The binder covered a patch on a PemK/MazF family toxin from Lactobacillaceae, part of a type II toxin-antitoxin system. The patch comprised one face of a helix near the C-terminus, mixing polar and hydrophobic side chains, and a neighboring loop with exposed backbone.

Target sequence: MNGTNQYIPRKGDIVLINFNPSAGREIQKYRPALVVSNQKYARLTKLALVCPITHTANNRMTALGLLIKIKTPKVDGYINPLQFHTFDYVRRDMRQVGAVDKQILDQTLQVINDVVNANEV

Starting nanobody: QVQLVESGGGLVQAGGSLRLSCAASGFKVSLHSVAWFRRAPGKEREFVAYISLNGLKTEYTDSVKGRFTISRDHAKNTVSLQMNSLRPEDTAVYYCAKKKNIFSLEFDYWGQGTRVTVSA

Computed backbone of the complex, before any changes:
């Protein structure tokens, strides 16, 4: 009945996420991401909104100047705020591996805000 | 509430250097893209230099590439334009501007400008 002393995703957390939760264990793939939704959202919905963190330089995305560099002891790559996702964090076995500073979080949130709020032109 | 104030203009001989500064208030230069434009006497305002929100992408108009460098200081909340190897055709009023959002070609806030005169 319980219990779950389950991790509750917090805004600014760096997490690992299982991209293939239904696959067999030899093909499960955990990838890093930045959590941009808060814990109240997570508790109410069982979801977290995340931006993936990749090593691959996508020349198109890099040329736009919108990827955000991150380097922590466990994660070195680029946050992609253009590809945000909503995941069930229990089903995806989300686990925290770090956190970003306020500057990195704010830059990510500003790009997402522009994606959501810019008017059609 | 958003304001941009340019400084550092003046008179300089050809081949000389100037450093322009754009002091921002009401927004953080680390969270928004900023550009420099200029207007020469009798001409329309033209793009000079741009720096992206994350600071990793810069663009320059062809006539200033290799001579001008845009940069930011997050602690002072300023954007600067280092202008080297100045030529008489660089004579203009220089403006800094804040980009409206990541998709727009529009700039929604502009400074009043700082005059640069390059003598032969």
């Amino acid at each position: 009945m319980n219990g779950t002393n389950q991790y509750i995703p917090r805004k600014g957390d760096i997490v690992l996420i299982n991209f293939n939760p239904s696959a067999g264990r030899e093909i499960q793939k955990y990838r890093p991401a930045l959590v941009v939704s808060n814990q109240k959202y997570a508790r109410l919905t069982k979801l977290a909104l995340v931006c993936p963190i990749t090593h691959t330089a996508n020349n198109r995305m890099t040329a736009l100047g919108l990827l955000i560099k991150i380097k922590t002891p466990k994660v070195d790559g680029y946050i992609n705020p253009l590809q945000f996702h909503t995941f069930d964090y229990v089903r995806r076995d989300m686990r925290q591996v770090g956190a970003v500073d306020k500057q990195i979080l704010d830059q990510t949130l500003q790009v997402i805000n522009d994606v959501v709020n810019a008017n059609e032109v | 509430q958003v304001q941009l104030v340019e400084s550092g203009g003046g008179l300089v001989q050809a081949g000389g250097s100037l450093r322009l500064s754009c002091a921002a208030s009401g927004f953080k230069v680390s969270l928004h893209s900023v550009a420099w434009f200029r207007r020469a006497p009798g001409k329309e305002r033209e793009f000079v230099a741009y720096i992206s929100l994350n600071g990793l992408k810069t663009e320059y108009t062809d006539s200033v590439k290799g001579r001008f460098t845009i940069s930011r200081d997050h602690a002072k909340n300023t954007v600067s334009l280092q202008m080297n190897s100045l030529r008489p055709e660089d004579t203009a009023v220089y403006y800094c501007a804040k980009k409206k959002n990541i998709f727009s070609l529009e700039f929604d806030y502009w400074g009043q400008g700082t005059r640069v005169t390059v003598s032969a």

The binder's three recognition loops shared this surface. CDR1 lay along target D106, Q107 and Q110, CDR2 bridged that helix and the target loop around G65, and CDR3 reached target L66, D114, V115 and A118. All structures and outcomes here are computed predictions, plausible but unverified by measurement. Each mutant was made from, and compared with, the working design, meaning the best one so far.

## Mutant 1: H32Y/K57M

Binder H32 rested on target Q110, and binder K57 on target A63 and G65. The predicted call on H32Y/K57M was no real difference. Y32 added a hydrogen bond to Q110, while M57 kept only A63, so an extra hydrogen bond did not guarantee progress.

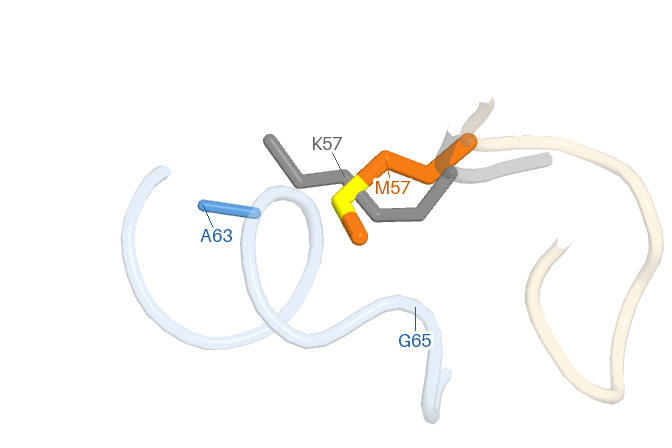
K57M beside target A63 and G65, with the old side chain gray, the new one orange and target residues blue. Only one of the repeated predictions is pictured each time, with dashes for its possible hydrogen bonds; only those that persist from model to model count as bonds in the text.

## Mutant 2: L31D/F103S

Binder L31 lay against target D106 and Q107, and binder F103 against target V115 and A118. Once L31D/F103S was made, the modelled grip was far looser. The binder could not be placed reliably. Repulsion between D31 and D106, loss of the hydrophobic ring, or both may have been responsible.

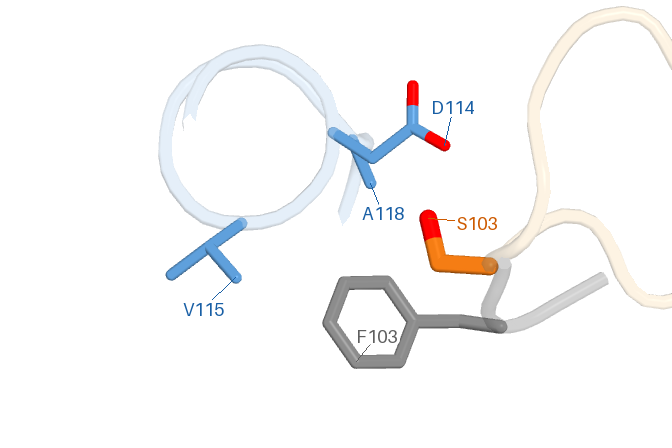
F103S laid onto the earlier design's pose, with target D114, V115 and A118.

## Mutant 3: S52I/F103Q

Binder S52 sat against target G65, while binder F103 covered target V115 and A118. S52I/F103Q made predicted binding far weaker, and no dependable pose emerged. Isoleucine may have crowded the loop, and polar glutamine may have suited the hydrophobic spot poorly.

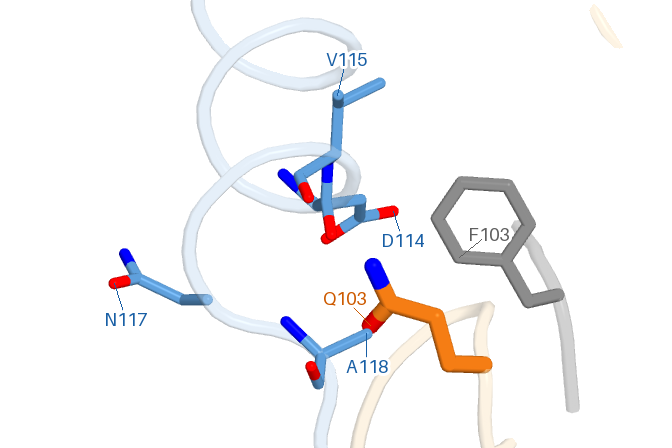
F103Q laid onto the earlier design's pose, with target D114, V115, N117 and A118.

## Mutant 4: L31T/F103Y

These changes replaced the leucine on target D106 and Q107 and the phenylalanine on target V115 and A118. With L31T/F103Y installed, the binder was predicted to be inferior. Its placement was uncertain, but the loss was milder than with L31D/F103S, perhaps because the ring survived or because threonine is uncharged.

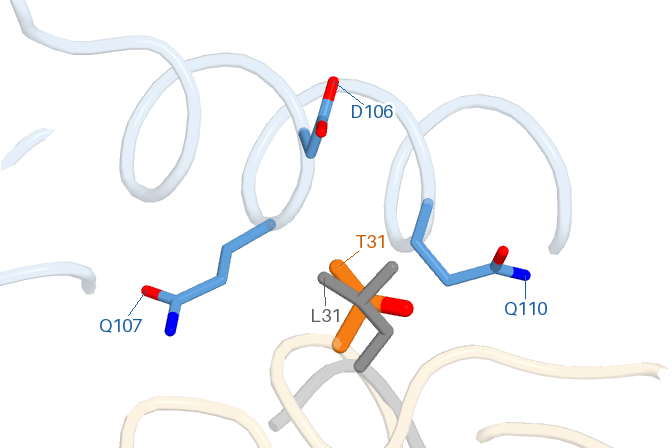
L31T with target D106, Q107 and Q110.

## Mutant 5: S33A/V34M

Binder S33 and V34, in CDR1, had no consistent contact with the target. S33A/V34M appeared strongly beneficial to predicted binding and became the working design. Neither new residue engaged the target, and binder L53 lost its contact with target Q110, so the contacts did not explain the gain. One or both changes may have steadied the loops from within.

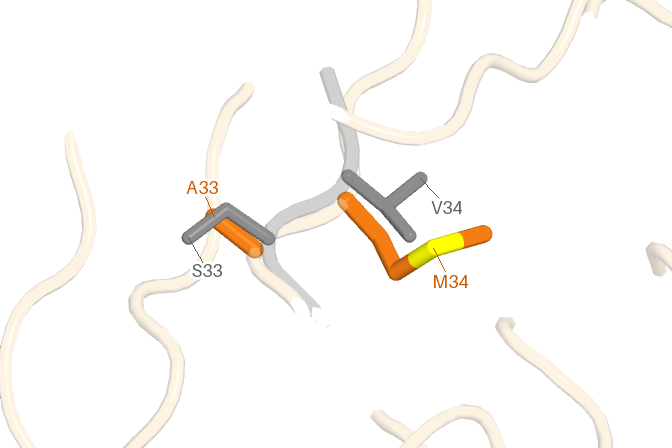
S33A/V34M, with no target residue near enough to be drawn.

## Mutant 6: L31F

Binder L31 now touched target D106, Q107 and Q110. If tested, L31F was expected to come out behind the working design. The ring met the same three residues, and binder N54 gained a backbone hydrogen bond with target G65. The contacts gave no clear cause, though leucine's shape may have fitted the helix better.

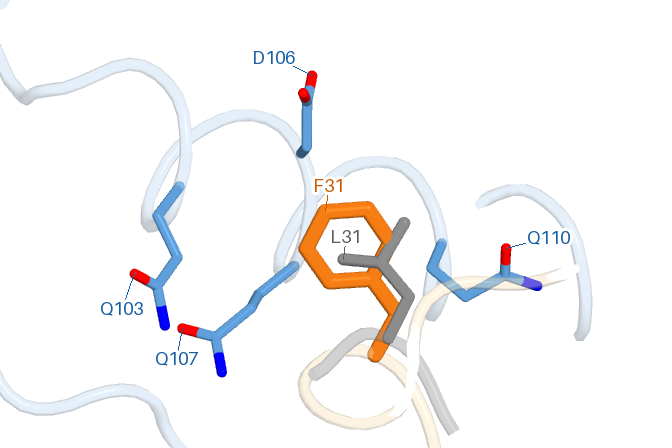
L31F with target Q103, D106, Q107 and Q110.

## Mutant 7: K28T

Binder K28 only grazed target D106. For K28T, the computed call was worse. Threonine made no lasting contact. Lysine can attract a nearby aspartate, but so faint a contact offered only a tentative explanation.

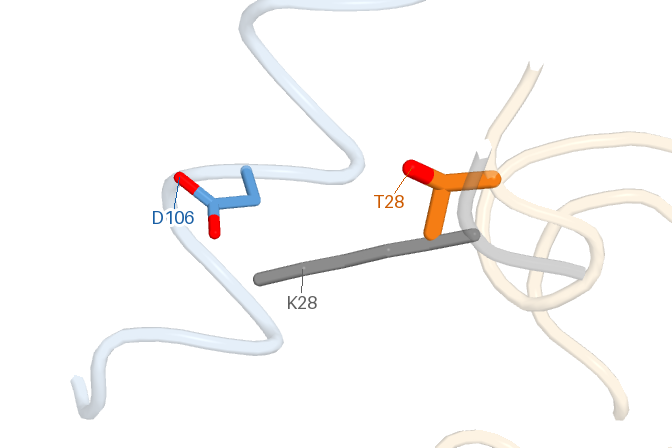
K28T with target D106.

## Mutant 8: N54V

Binder N54 leaned on target G65 and hydrogen-bonded to the backbone of G65 and L67. Once N54V was made, the binder was predicted to hold far more loosely. Valine met target I68 instead, binder S30 and L53 lost their backbone hydrogen bonds to target Q107, and binder S52 left G65. A branched, nonpolar side chain probably fitted the exposed backbone poorly and shifted its neighbors.

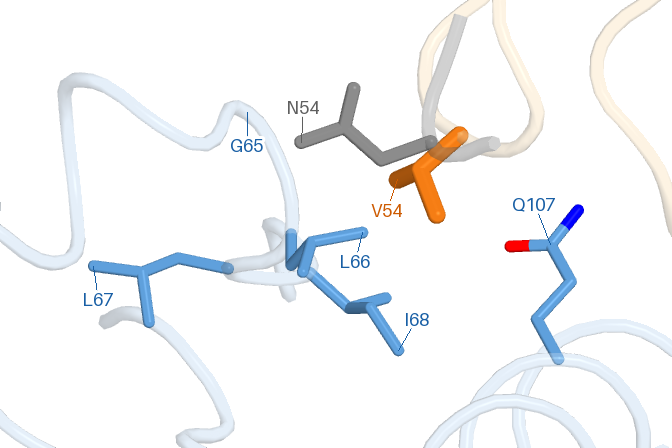
N54V with target G65, L66, L67, I68 and Q107.

## Mutant 9: S52E

Binder S52 lay directly against target G65. S52E made modelled binding weaker. Glutamate merely brushed target G65 and L66, and binder N54 no longer rested on G65. Glycine allows a close approach, which a long, charged side chain probably hindered.

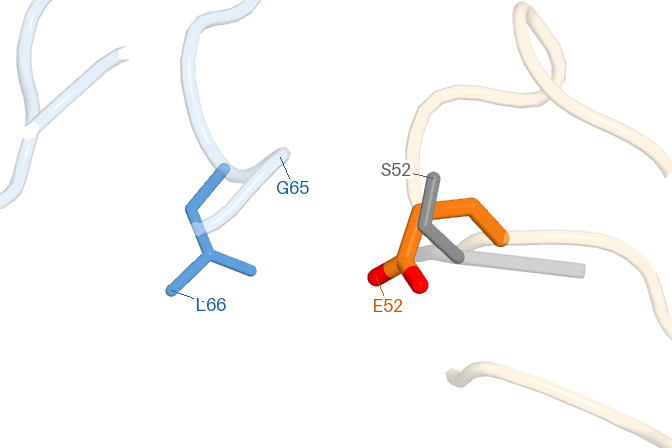
S52E with target G65 and L66.

## Mutant 10: K28I/N54S

Binder K28 skimmed target D106, and binder N54 bonded to the target backbone at G65 and L67. With K28I/N54S installed, the binder was predicted to be roughly equivalent. I28 found no steady partner, and S54 lightly touched target G65, L67, I68 and Q107. Small, polar serine may have fitted where valine did not. Losing the lysine was also tolerated in this pair, so charge alone seemed unlikely to explain K28T, unless the two changes offset each other.

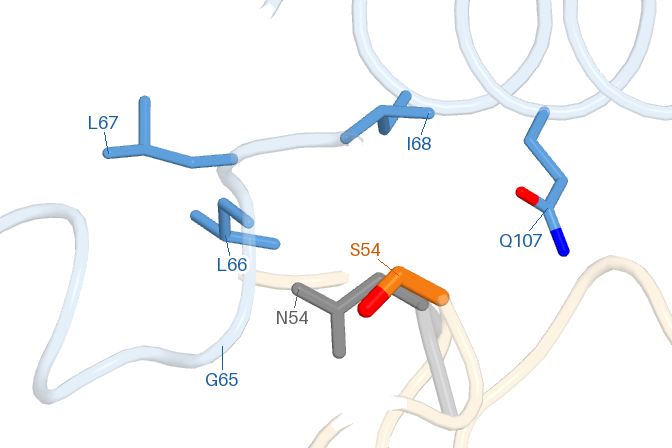
N54S with target G65, L66, L67, I68 and Q107.

## Mutant 11: L31R/N54R

Binder L31 covered target D106, Q107 and Q110, while binder N54 held target G65 and L67. L31R/N54R appeared highly detrimental to computed binding. No trustworthy pose was found, and either long, charged arginine may have been too large for its site.

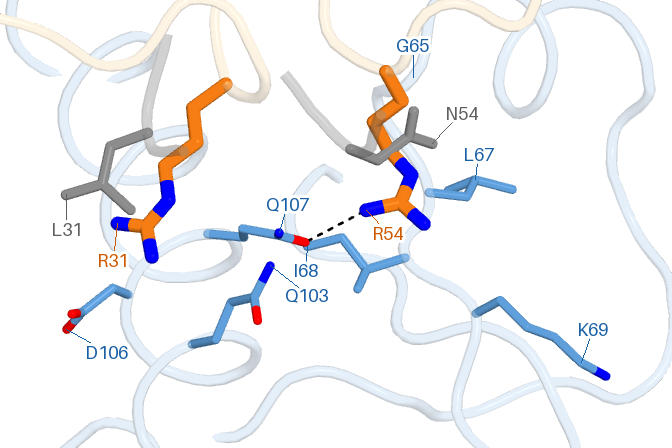
L31R/N54R with target residues including G65, L67, D106 and Q107.

## Mutant 12: L53T

Binder L53 nestled against target Q107 and V111, with its backbone hydrogen-bonded to Q107. In a test, L53T would be expected to fall far behind the working design. Threonine kept none of these contacts, probably being too short and polar to fill the space beside V111.

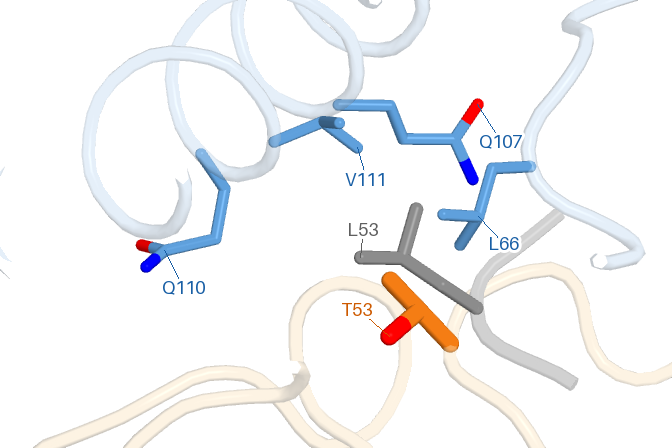
L53T with target L66, Q107, Q110 and V111.

## Mutant 13: K57A

Binder K57 touched target G65. The predicted call on K57A was about even, so lysine stayed. Alanine scarcely reached target A63 and G65. Elsewhere contacts were traded, with target Q110 passing from binder L31 to L53, and target A118 from binder F103 to N101. As with H32Y/K57M, this lysine seemed dispensable.

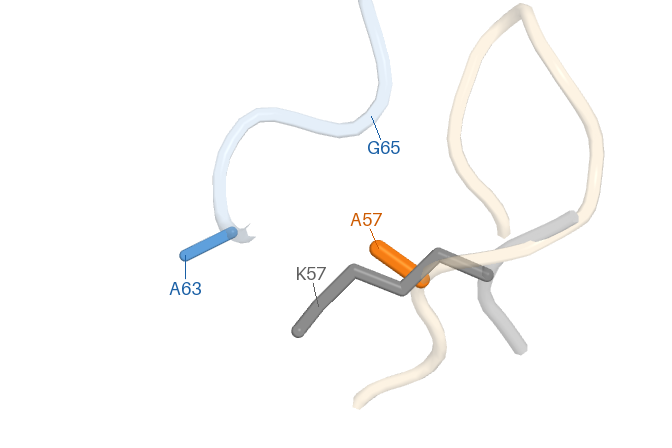
K57A with target A63 and G65.

## Mutant 14: L31Y/I102V

Binder L31 lay on target D106, Q107 and Q110, while binder I102 touched target L66 and D114 and bonded to D114 through its backbone. Once L31Y/I102V was made, the expected grip was far looser. V102 kept those contacts and Y31 added a hydrogen bond to D106, but binder L53 lost its hold on Q107. The larger ring may have displaced L53, although a cost from the shorter valine could not be excluded.

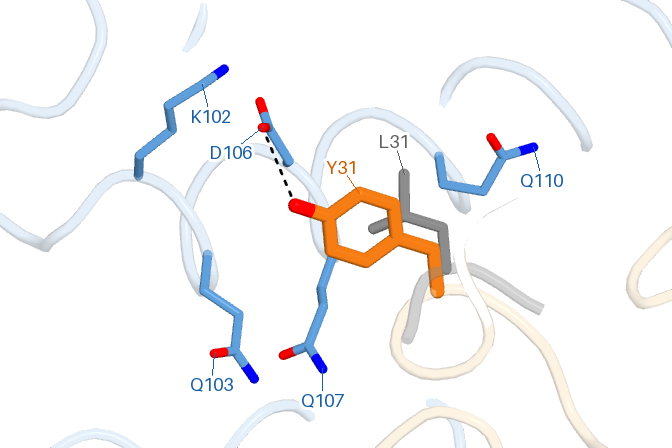
L31Y with target K102, Q103, D106, Q107 and Q110.

## Mutant 15: N101H

Binder N101 rested against target D114. N101H made predicted binding much weaker. Histidine kept D114 and also reached target A118, so the contacts left the loss unexplained. The ring may have strained CDR3.

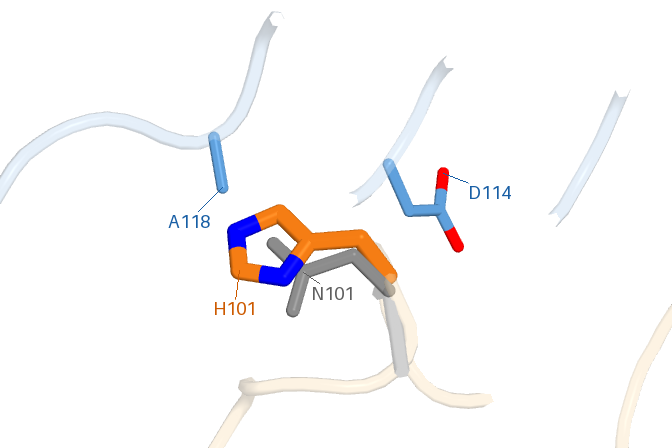
N101H with target D114 and A118.

## Mutant 16: S52A

Binder S52 still sat on target G65. With S52A installed, the binder was predicted to be superior, and the change was kept. Alanine stayed on G65, binder L53 gained target L66, binder K57 reached target A63, and binder N54 added a backbone-to-backbone hydrogen bond with G65. Removing the hydroxyl probably let CDR2 settle closer, consistent with the poorer results when glutamate or isoleucine was present.

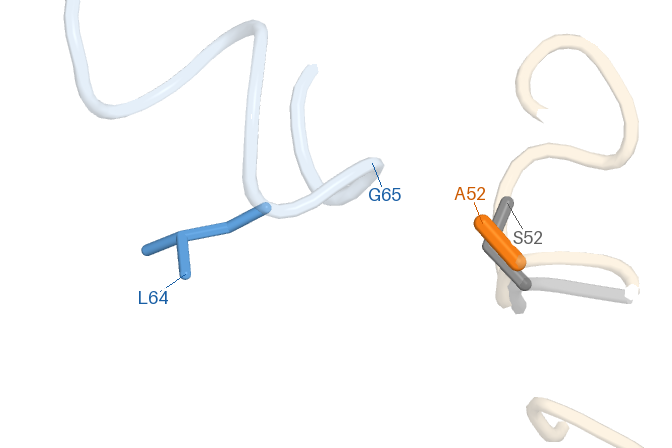
S52A with target L64 and G65.

## The resulting design

The best design overall carried S33A/V34M/S52A. It was predicted to bind far better than the starting nanobody, with moderate confidence in its modelled interface.

Final sequence: QVQLVESGGGLVQAGGSLRLSCAASGFKVSLHAMAWFRRAPGKEREFVAYIALNGLKTEYTDSVKGRFTISRDHAKNTVSLQMNSLRPEDTAVYYCAKKKNIFSLEFDYWGQGTRVTVSA

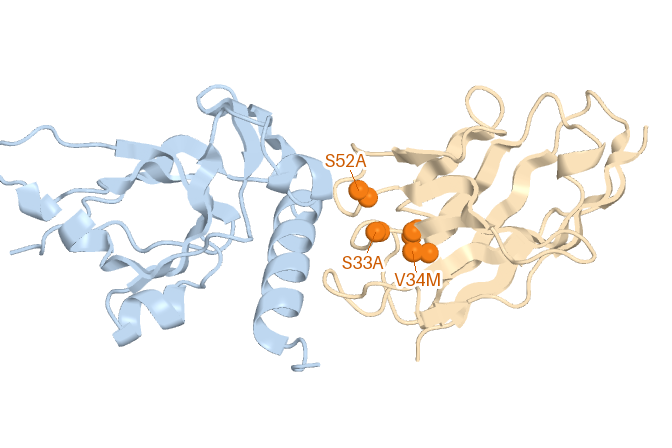
The whole final complex, with the target pale blue, the binder pale orange and the side chains that differ from the start as orange spheres.

Along the target helix, the predictions favored leucine at binder positions 31 and 53, flanking target Q107, with backbone hydrogen bonds to that glutamine from binder S30 and L53. Against the target loop at G65 and L67, they favored a tiny side chain at binder position 52 and a compact polar one at 54. In CDR3 they favored keeping N101 and I102 on target D114 and hydrophobic F103 on target V115 and A118, although positions 102 and 103 were only changed alongside others. The binder's A33/M34 pair helped without steady target contact, and position 57 seemed permissive.

The predictions argued against aromatic rings at binder position 31, bulk at 52, threonine at 28 or 53, valine at 54 and histidine at 101. Mutants that brought charge to 31, 52 or 54 also fared poorly. On this surface, a close fit appeared to matter more than added contacts.